# Shaping a minibinder against IscU

A cysteine in a loop between a strand and a helix is the most distinctive residue of this site on the iron-sulfur cluster assembly scaffold protein IscU 2 from Archaeoglobus fulgidus. The binder is a helical miniprotein of 64 residues.

Target sequence: MYSDKVFDHFQNPRNVGKIEDADGVGTVGNPVCGDLMTIYIKVKDNRIEDIKFQTFGCAAAIATSSMATEMAKGKTIEEALKITRDAVAEALGGLPKQKMHCSNLAADALRRAIVDYFRKNGKIDKIKELGLEKELEKMEKGEMDDHGEYCEA

Starting binder sequence: DKEREEEEIILKIMYRFYVEFLRENGIPDDIIEEIMEKLKQAKNEEETDKIQEEIAKEYYKLLQ

A model of the two together, with the target as the first chain:
Amino acid sequence: MYSDKVFDHFQNPRNVGKIEDADGVGTVGNPVCGDLMTIYIKVKDNRIEDIKFQTFGCAAAIATSSMATEMAKGKTIEEALKITRDAVAEALGGLPKQKMHCSNLAADALRRAIVDYFRKNGKIDKIKELGLEKELEKMEKGEMDDHGEYCEA
Amino acid sequence: DKEREEEEIILKIMYRFYVEFLRENGIPDDIIEEIMEKLKQAKNEEETDKIQEEIAKEYYKLLQ
């Protein structure tokens, strides 16, 4: 059973939508549960000025994306990179155990949106400085997740 | 019943997110309709989650 905070963020999701001229776009999938999530960011003065999401997932995916994007809005890039899956779940009052691994992907999608922002702006040195080179490699290969299930198909 | 009403609200919200996500990722409308017909066969969130999982795995490659 979902907490009251999960229901609130699910029924009244924050930051839903697309940003047409986004500075960065990050998409992540989880092949185990099939959840898919995209985060769009606008960056100004090293801060997340605007952030939106779209998802193909369960109620928990919607609620975690709503919460994670609220936590990131207005933060510096460095602050946003510190948002973890656990922090999102805690802010929502907890998640069912089966949803923690599959549906709580917004932090990963945000990380990819930030990498996309840096690469589009020729800031590869920032990607290296922040330890995000592995994430960039995954994105360049078209990998949605670590375990590579659809590379097998 | 209140429980049935809540399930119905959950499914309607999920369907809206599904259509918008698929459309923005370039899935043709006729395929979206096929997907949503499969999802509407589900009677609760658990059944919807299982069908969504299968569909997402099939269309995972279209997001590359």

All structures and effects on binding here are computed, not measured. Each design adds substitutions to the working design, the best one so far, which at first is the starting sequence.

## Binder helices 1 and 3

Q: What does Ile10Gln + Glu24Gln do in helix 1?

A: Predicted affinity falls, and the pair is dropped. Neither this design nor the starting one can be placed reliably on the target, so contacts cannot explain the loss.

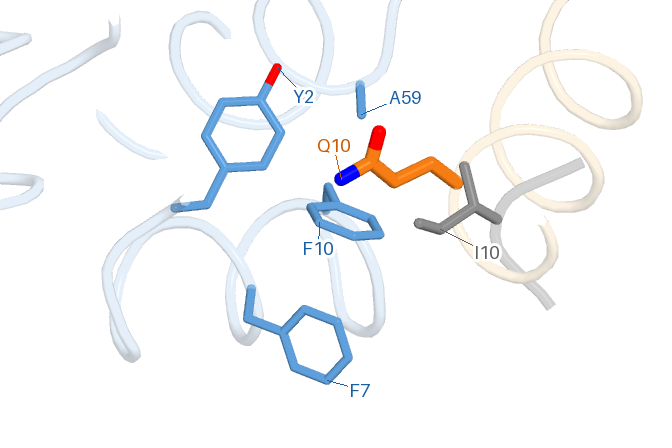
Ile10Gln, with the old side chain in gray, the new one in orange, and target Tyr2, Phe7, Phe10 and Ala59 in blue. Dashes in these pictures mark polar contacts in a single prediction; the text goes by what most predictions agree on, which may be fewer bonds.

Q: How does Ile13Arg + Glu53Ile fare?

A: Predicted affinity stays about level, so neither is kept. Helix 1 gains a positive charge and helix 3 loses a negative one, but the binder's position remains uncertain.

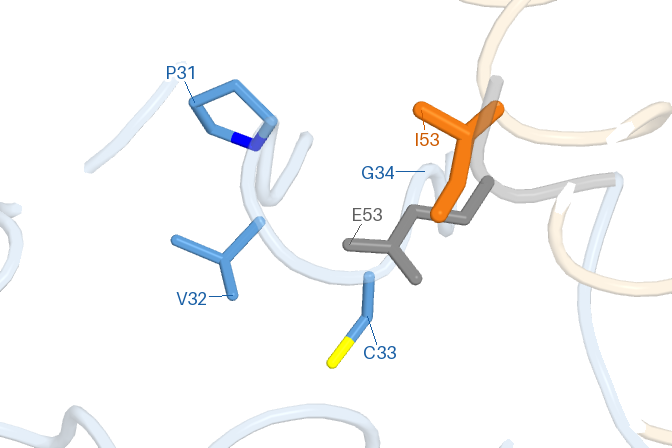
Glu53Ile beside target Pro31, Val32, Cys33 and Gly34.

Q: What comes of Gln52Met + Lys57His in helix 3?

A: There is little change in predicted affinity, and the starting sequence stays. A nonpolar side chain at binder position 52, together with histidine at 57, still yields no dependable binding arrangement.

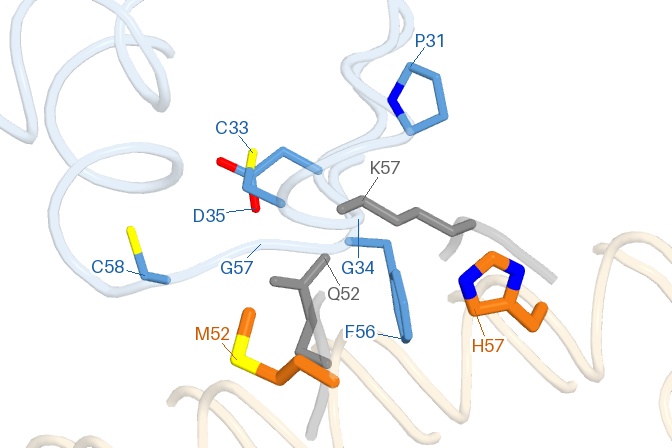
Gln52Met + Lys57His near target Pro31, Cys33, Asp35 and Phe56.

Q: And Gln52Lys + Ile55Val, in the same helix?

A: Predicted affinity holds roughly steady, and the pair is set aside. Contacts can now be read, however. Binder Lys52 forms a salt bridge with target Asp35 and lies against Gly34 and Phe56, while binder Val55 also meets Phe56. A plausible charge pair does not guarantee a gain.

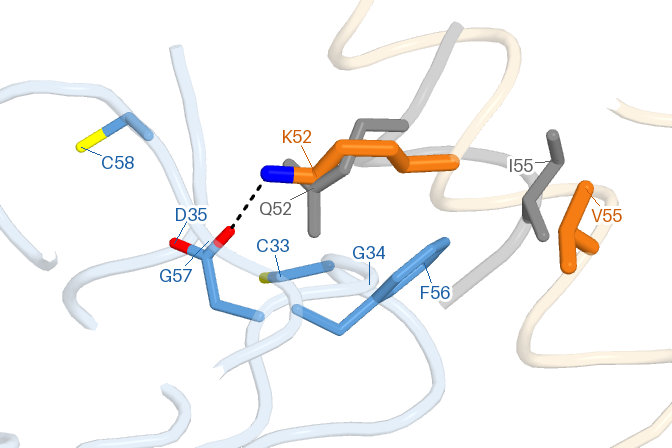
Gln52Lys + Ile55Val with target Gly34, Asp35 and Phe56.

## The target's Phe56 strand and nearby loops

Q: What is the effect of Phe17Tyr + Gln52Arg?

A: Predicted affinity rises, and this becomes the working design. Where the start had no reliable placement, helices 1 and 3 now both engage the target. Binder Tyr17 hydrogen-bonds to the backbone of target Thr55 and rests against Thr55 and Ile62. Binder Arg52 forms a salt bridge with target Asp35, hydrogen-bonds to the Phe56 backbone and lies along Phe56 and Gly57.

Tyrosine adds a hydroxyl to the ring, and arginine can bond in more directions than lysine. Either may help fix the binder in place, but their shares cannot be separated.

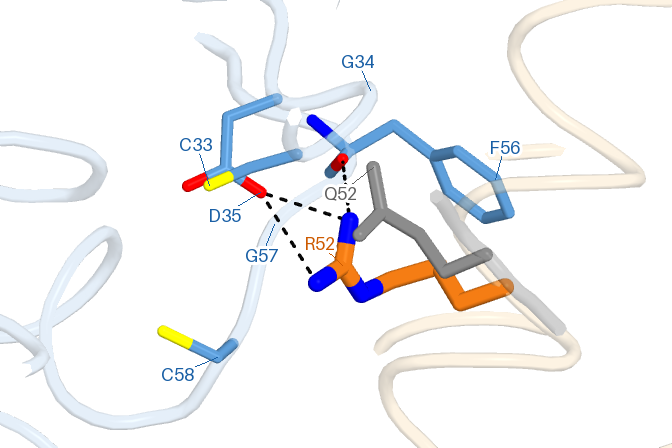
Gln52Arg with target Asp35, Phe56 and Gly57.

Q: What happens with Asn25Asp + Tyr60Trp?

A: Predicted affinity falls, and both are discarded. Binder Asn25 had hydrogen-bonded to target Gln54, and binder Tyr60 had leaned on target Leu36 and Met144. Now the whole placement becomes uncertain. Aspartate cannot donate a side-chain hydrogen bond as asparagine does, and tryptophan needs more room than tyrosine, so either could be responsible.

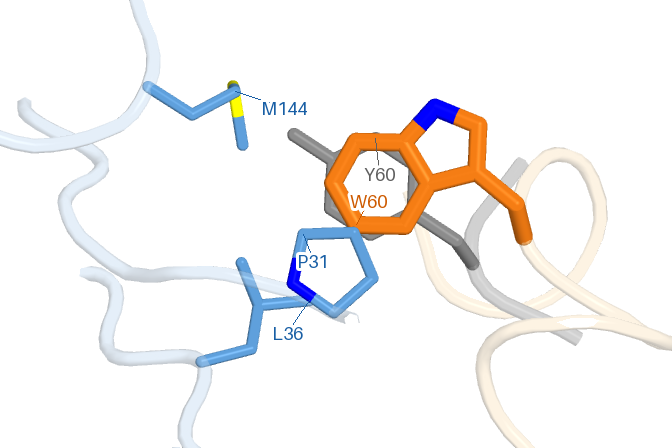
Tyr60Trp near target Pro31, Leu36 and Met144.

Q: How does Asn25Lys + Glu53Gln compare?

A: Predicted affinity is essentially unchanged, so the working design stands. Binder position 25 trades its hydrogen bond with target Gln54 for bonds to Thr27 and Thr38. Binder Glu53 had touched target Cys33 and Gly34, while Gln53 also reaches Val32 and bonds to the backbones of Val32 and Cys33. Helix 1 gains contacts with target Pro13, Val16 and Leu36 but loses others with Tyr2 and Phe7, so these changes may cancel.

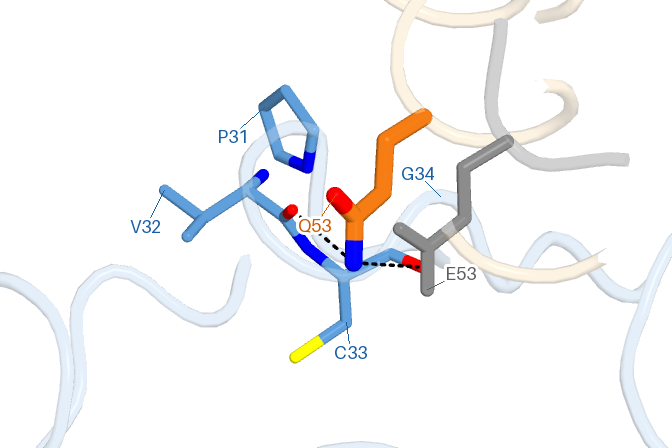
Glu53Gln beside the target loop from Pro31 to Gly34.

Q: What about Leu22Phe + Glu53Gln?

A: This pair raises predicted affinity and is carried forward. Binder Leu22 only grazed target Phe56, whereas Phe22 sits against it. Binder Gln53 has just a light touch on target Cys33 and Gly34, and binder Tyr60 gains contact with target Pro31. Contact between the aromatic rings is a likely explanation, though Leu22Phe is never tested alone.

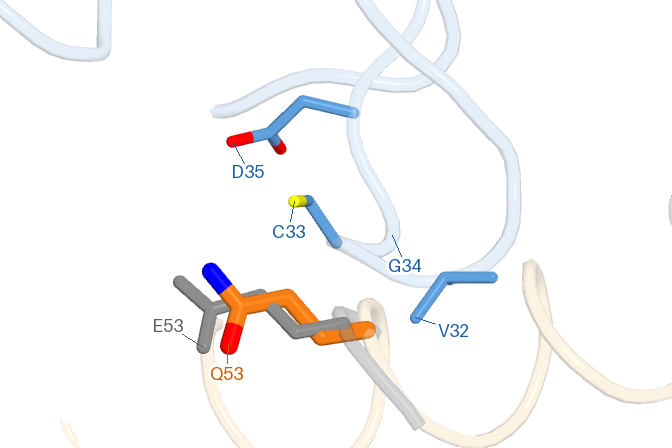
Glu53Gln with target Val32, Cys33, Gly34 and Asp35.

## Helix 1, from target Phe7 to Gly57

Q: What follows from Met14Leu + Glu20Arg?

A: Predicted affinity rises, and both join the working design. Binder Met14 touched target Cys58, while Leu14 settles against Phe10 and Ala59. Binder Glu20 had no consistent partner, but Arg20 reaches target Val16. Branched leucine may fit this nonpolar patch better, and arginine's long stem may cover the valine, with the credit remaining joint.

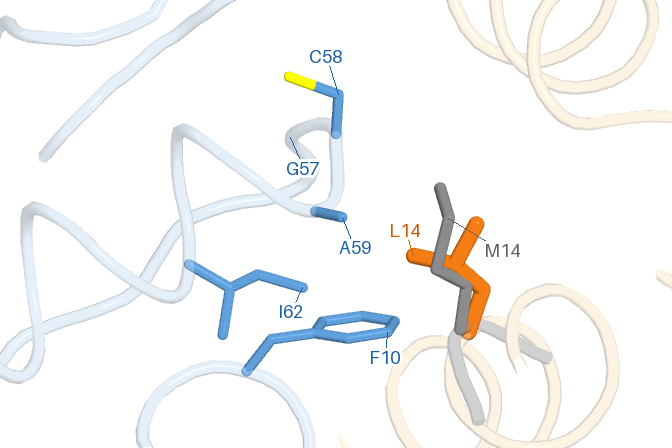
Met14Leu among target Phe10, Cys58, Ala59 and Ile62.

Q: What does Glu6Thr do by itself?

A: It brings a slight rise in predicted affinity and is kept. Binder Glu6 brushed target Met1, and Thr6 brushes Phe7, while binder Ala56 loses contact with target Gly34. A small, uncharged side chain may be an easier neighbour for an aromatic ring, but such faint contacts explain little.

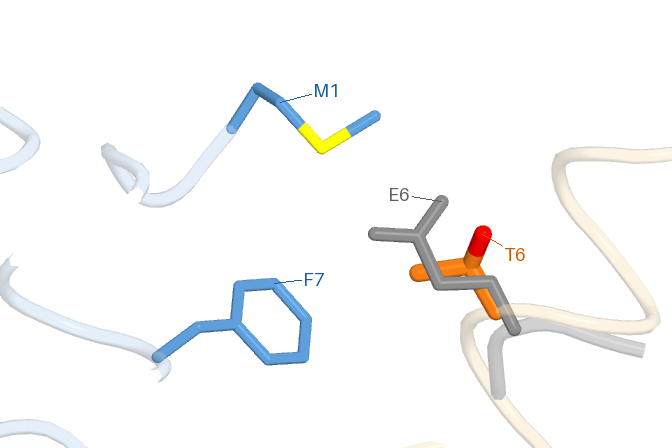
Glu6Thr near target Met1 and Phe7.

Q: How does the design respond to Tyr17Asn + Tyr18Val?

A: Predicted affinity falls, so both tyrosines stay. Binder Asn17 preserves the bond to the target's Thr55 backbone and still touches Ile62, but no longer rests against Thr55. Binder Val18 still meets target Phe56, yet loses the packing and backbone hydrogen bond that Tyr18 made with Gly57. Binder Asn25 also loses its bonds to target Lys18 and Gln54. Tyrosine probably suits this surface because it covers it while bonding to exposed backbone.

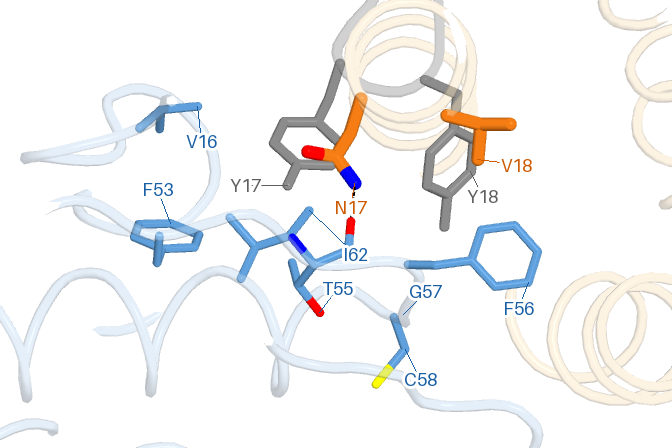
Tyr17Asn + Tyr18Val with target Thr55, Phe56, Gly57 and Ile62.

## The edge at target Tyr2 and Lys99

Q: What is the result of Glu45Tyr in helix 3?

A: Predicted affinity falls slightly, and glutamate is retained. Binder Glu45 touched target Tyr2 and hydrogen-bonded to it, whereas Tyr45 bonds to Lys99. The salt bridges from binder Asp49 to target Lys99 and from binder Arg52 to target Asp35 disappear, as does the bond from binder Glu24 to target Gln54. New contacts along the target loop from Val32 to Gly34 may partly offset these losses.

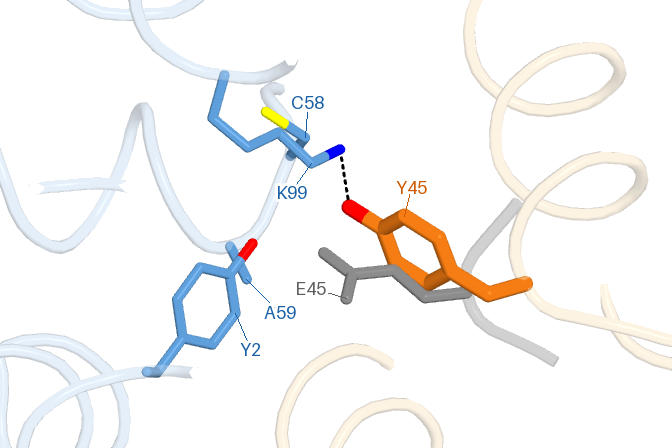
Glu45Tyr with target Tyr2, Cys58, Ala59 and Lys99.

## The target's Phe10 patch and Pro31 loop

Q: Where does Leu14Trp + Ala56Tyr lead?

A: Predicted affinity falls sharply, and the design is set aside. Binder Trp14 keeps leucine's contact with target Phe10 but exchanges Ala59 for Cys58. Binder Ala56 had touched target Phe56. Tyr56 instead presses against target Gly29, Asn30, Pro31, Gly34, Asp35 and Leu36, bonding to the Asn30 backbone and to Asp145.

Elsewhere, binder Glu45 gains a salt bridge with target Lys99, but binder Arg52 comes close to that same positive charge, and helix 1 loses contacts with target Phe7 and Val16. The combined bulk may shift the binder unfavorably despite the new contacts.

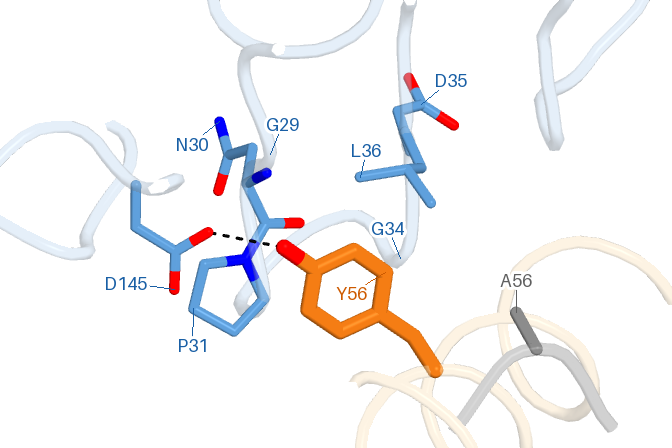
Ala56Tyr with target Asn30, Pro31, Asp35, Leu36 and Asp145.

Q: What does Ile13Thr + Leu14Phe give?

A: It gives a fall in predicted affinity, leaving the working design as it is. Binder Thr13 touches target Phe10 and Gln11, as isoleucine did. Binder Phe14 retains target Phe10 and Ala59 and adds Cys58. However, binder Ile10 loses target Tyr2, and binder Asn25 loses its bonds to target Lys18 and Gln54. As with tryptophan, a ring at position 14 may be too large for helix 1 to sit well.

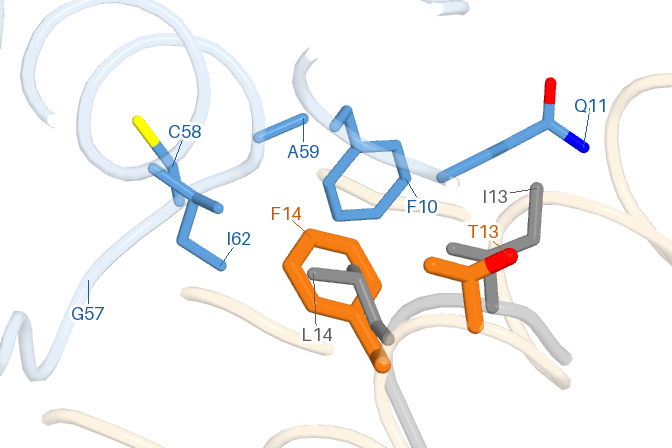
Ile13Thr + Leu14Phe near target Phe10, Gln11, Cys58 and Ala59.

Q: How does Ile13Thr + Ala56Tyr turn out?

A: Predicted affinity rises, and both are adopted. Binder Thr13 keeps the contacts with target Phe10 and Gln11. Binder Tyr56 lies against target Pro31 and Leu36, in place of alanine's contact with Phe56, plausibly giving its ring a nonpolar resting place. Binder Leu14 shifts from target Ala59 to Cys58, and binder Glu45 gains a bond to the Ala59 backbone.

Each substitution appeared earlier in a losing design with an aromatic residue at position 14. That points to the ring as the likely problem, without showing whether Thr13 or Tyr56 drives this gain.

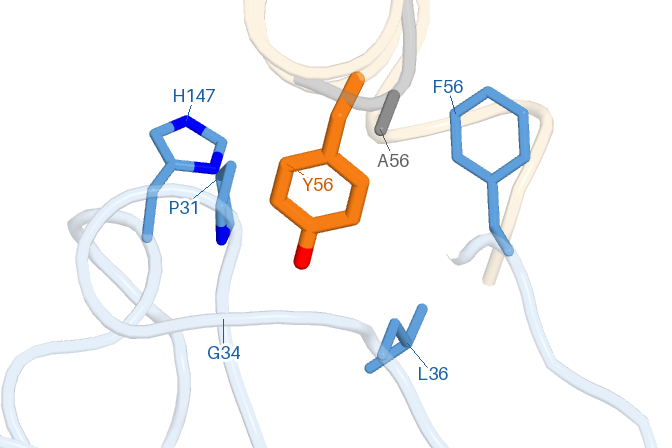
Ala56Tyr with target Pro31, Leu36, Phe56 and His147.

## The whole interface

This last design is the best overall, with a confidently modelled interface and predicted affinity far above the start. It carries Glu6Thr + Ile13Thr + Met14Leu + Phe17Tyr + Glu20Arg + Leu22Phe + Gln52Arg + Glu53Gln + Ala56Tyr.

Final binder sequence: DKERETEEIILKTLYRYYVRFFRENGIPDDIIEEIMEKLKQAKNEEETDKIRQEIYKEYYKLLQ

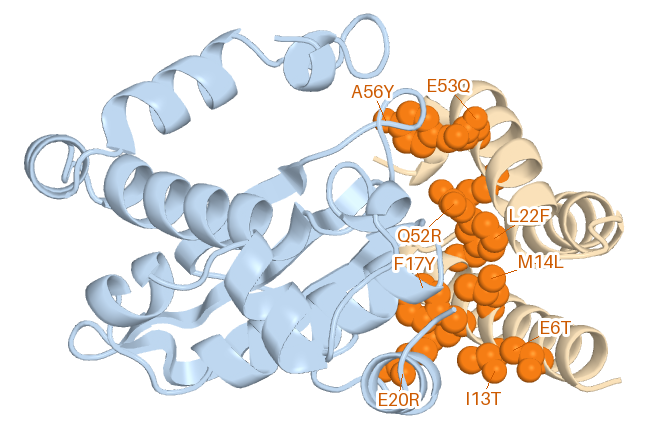
The final complex, with the target in pale blue, the binder in pale orange and side chains that differ from the start as orange spheres.

The predictions favor a binder that surrounds target Phe56 with aromatic and aliphatic side chains, here Tyr18, Phe21, Phe22, Ile55 and Leu63. Against target Phe7 and Phe10, they favor modest, uncharged residues: binder Thr6, Ile10, Thr13 and Leu14. At the margins, binder Arg20 covers target Val16, while binder Tyr56 and Tyr60 reach target Pro31, Leu36 and Met144.

The favored polar anchors are tyrosines at binder positions 17 and 18 for the target backbone, asparagine at 25 for target Lys18 and Gln54, arginine at 52 for target Asp35, and acidic residues at 45 and 49 for target Tyr2 and Lys99. The predictions discourage an aromatic ring at binder position 14, shrinking Tyr17 and Tyr18 together, the Asn25Asp + Tyr60Trp pair and, more mildly, tyrosine at 45.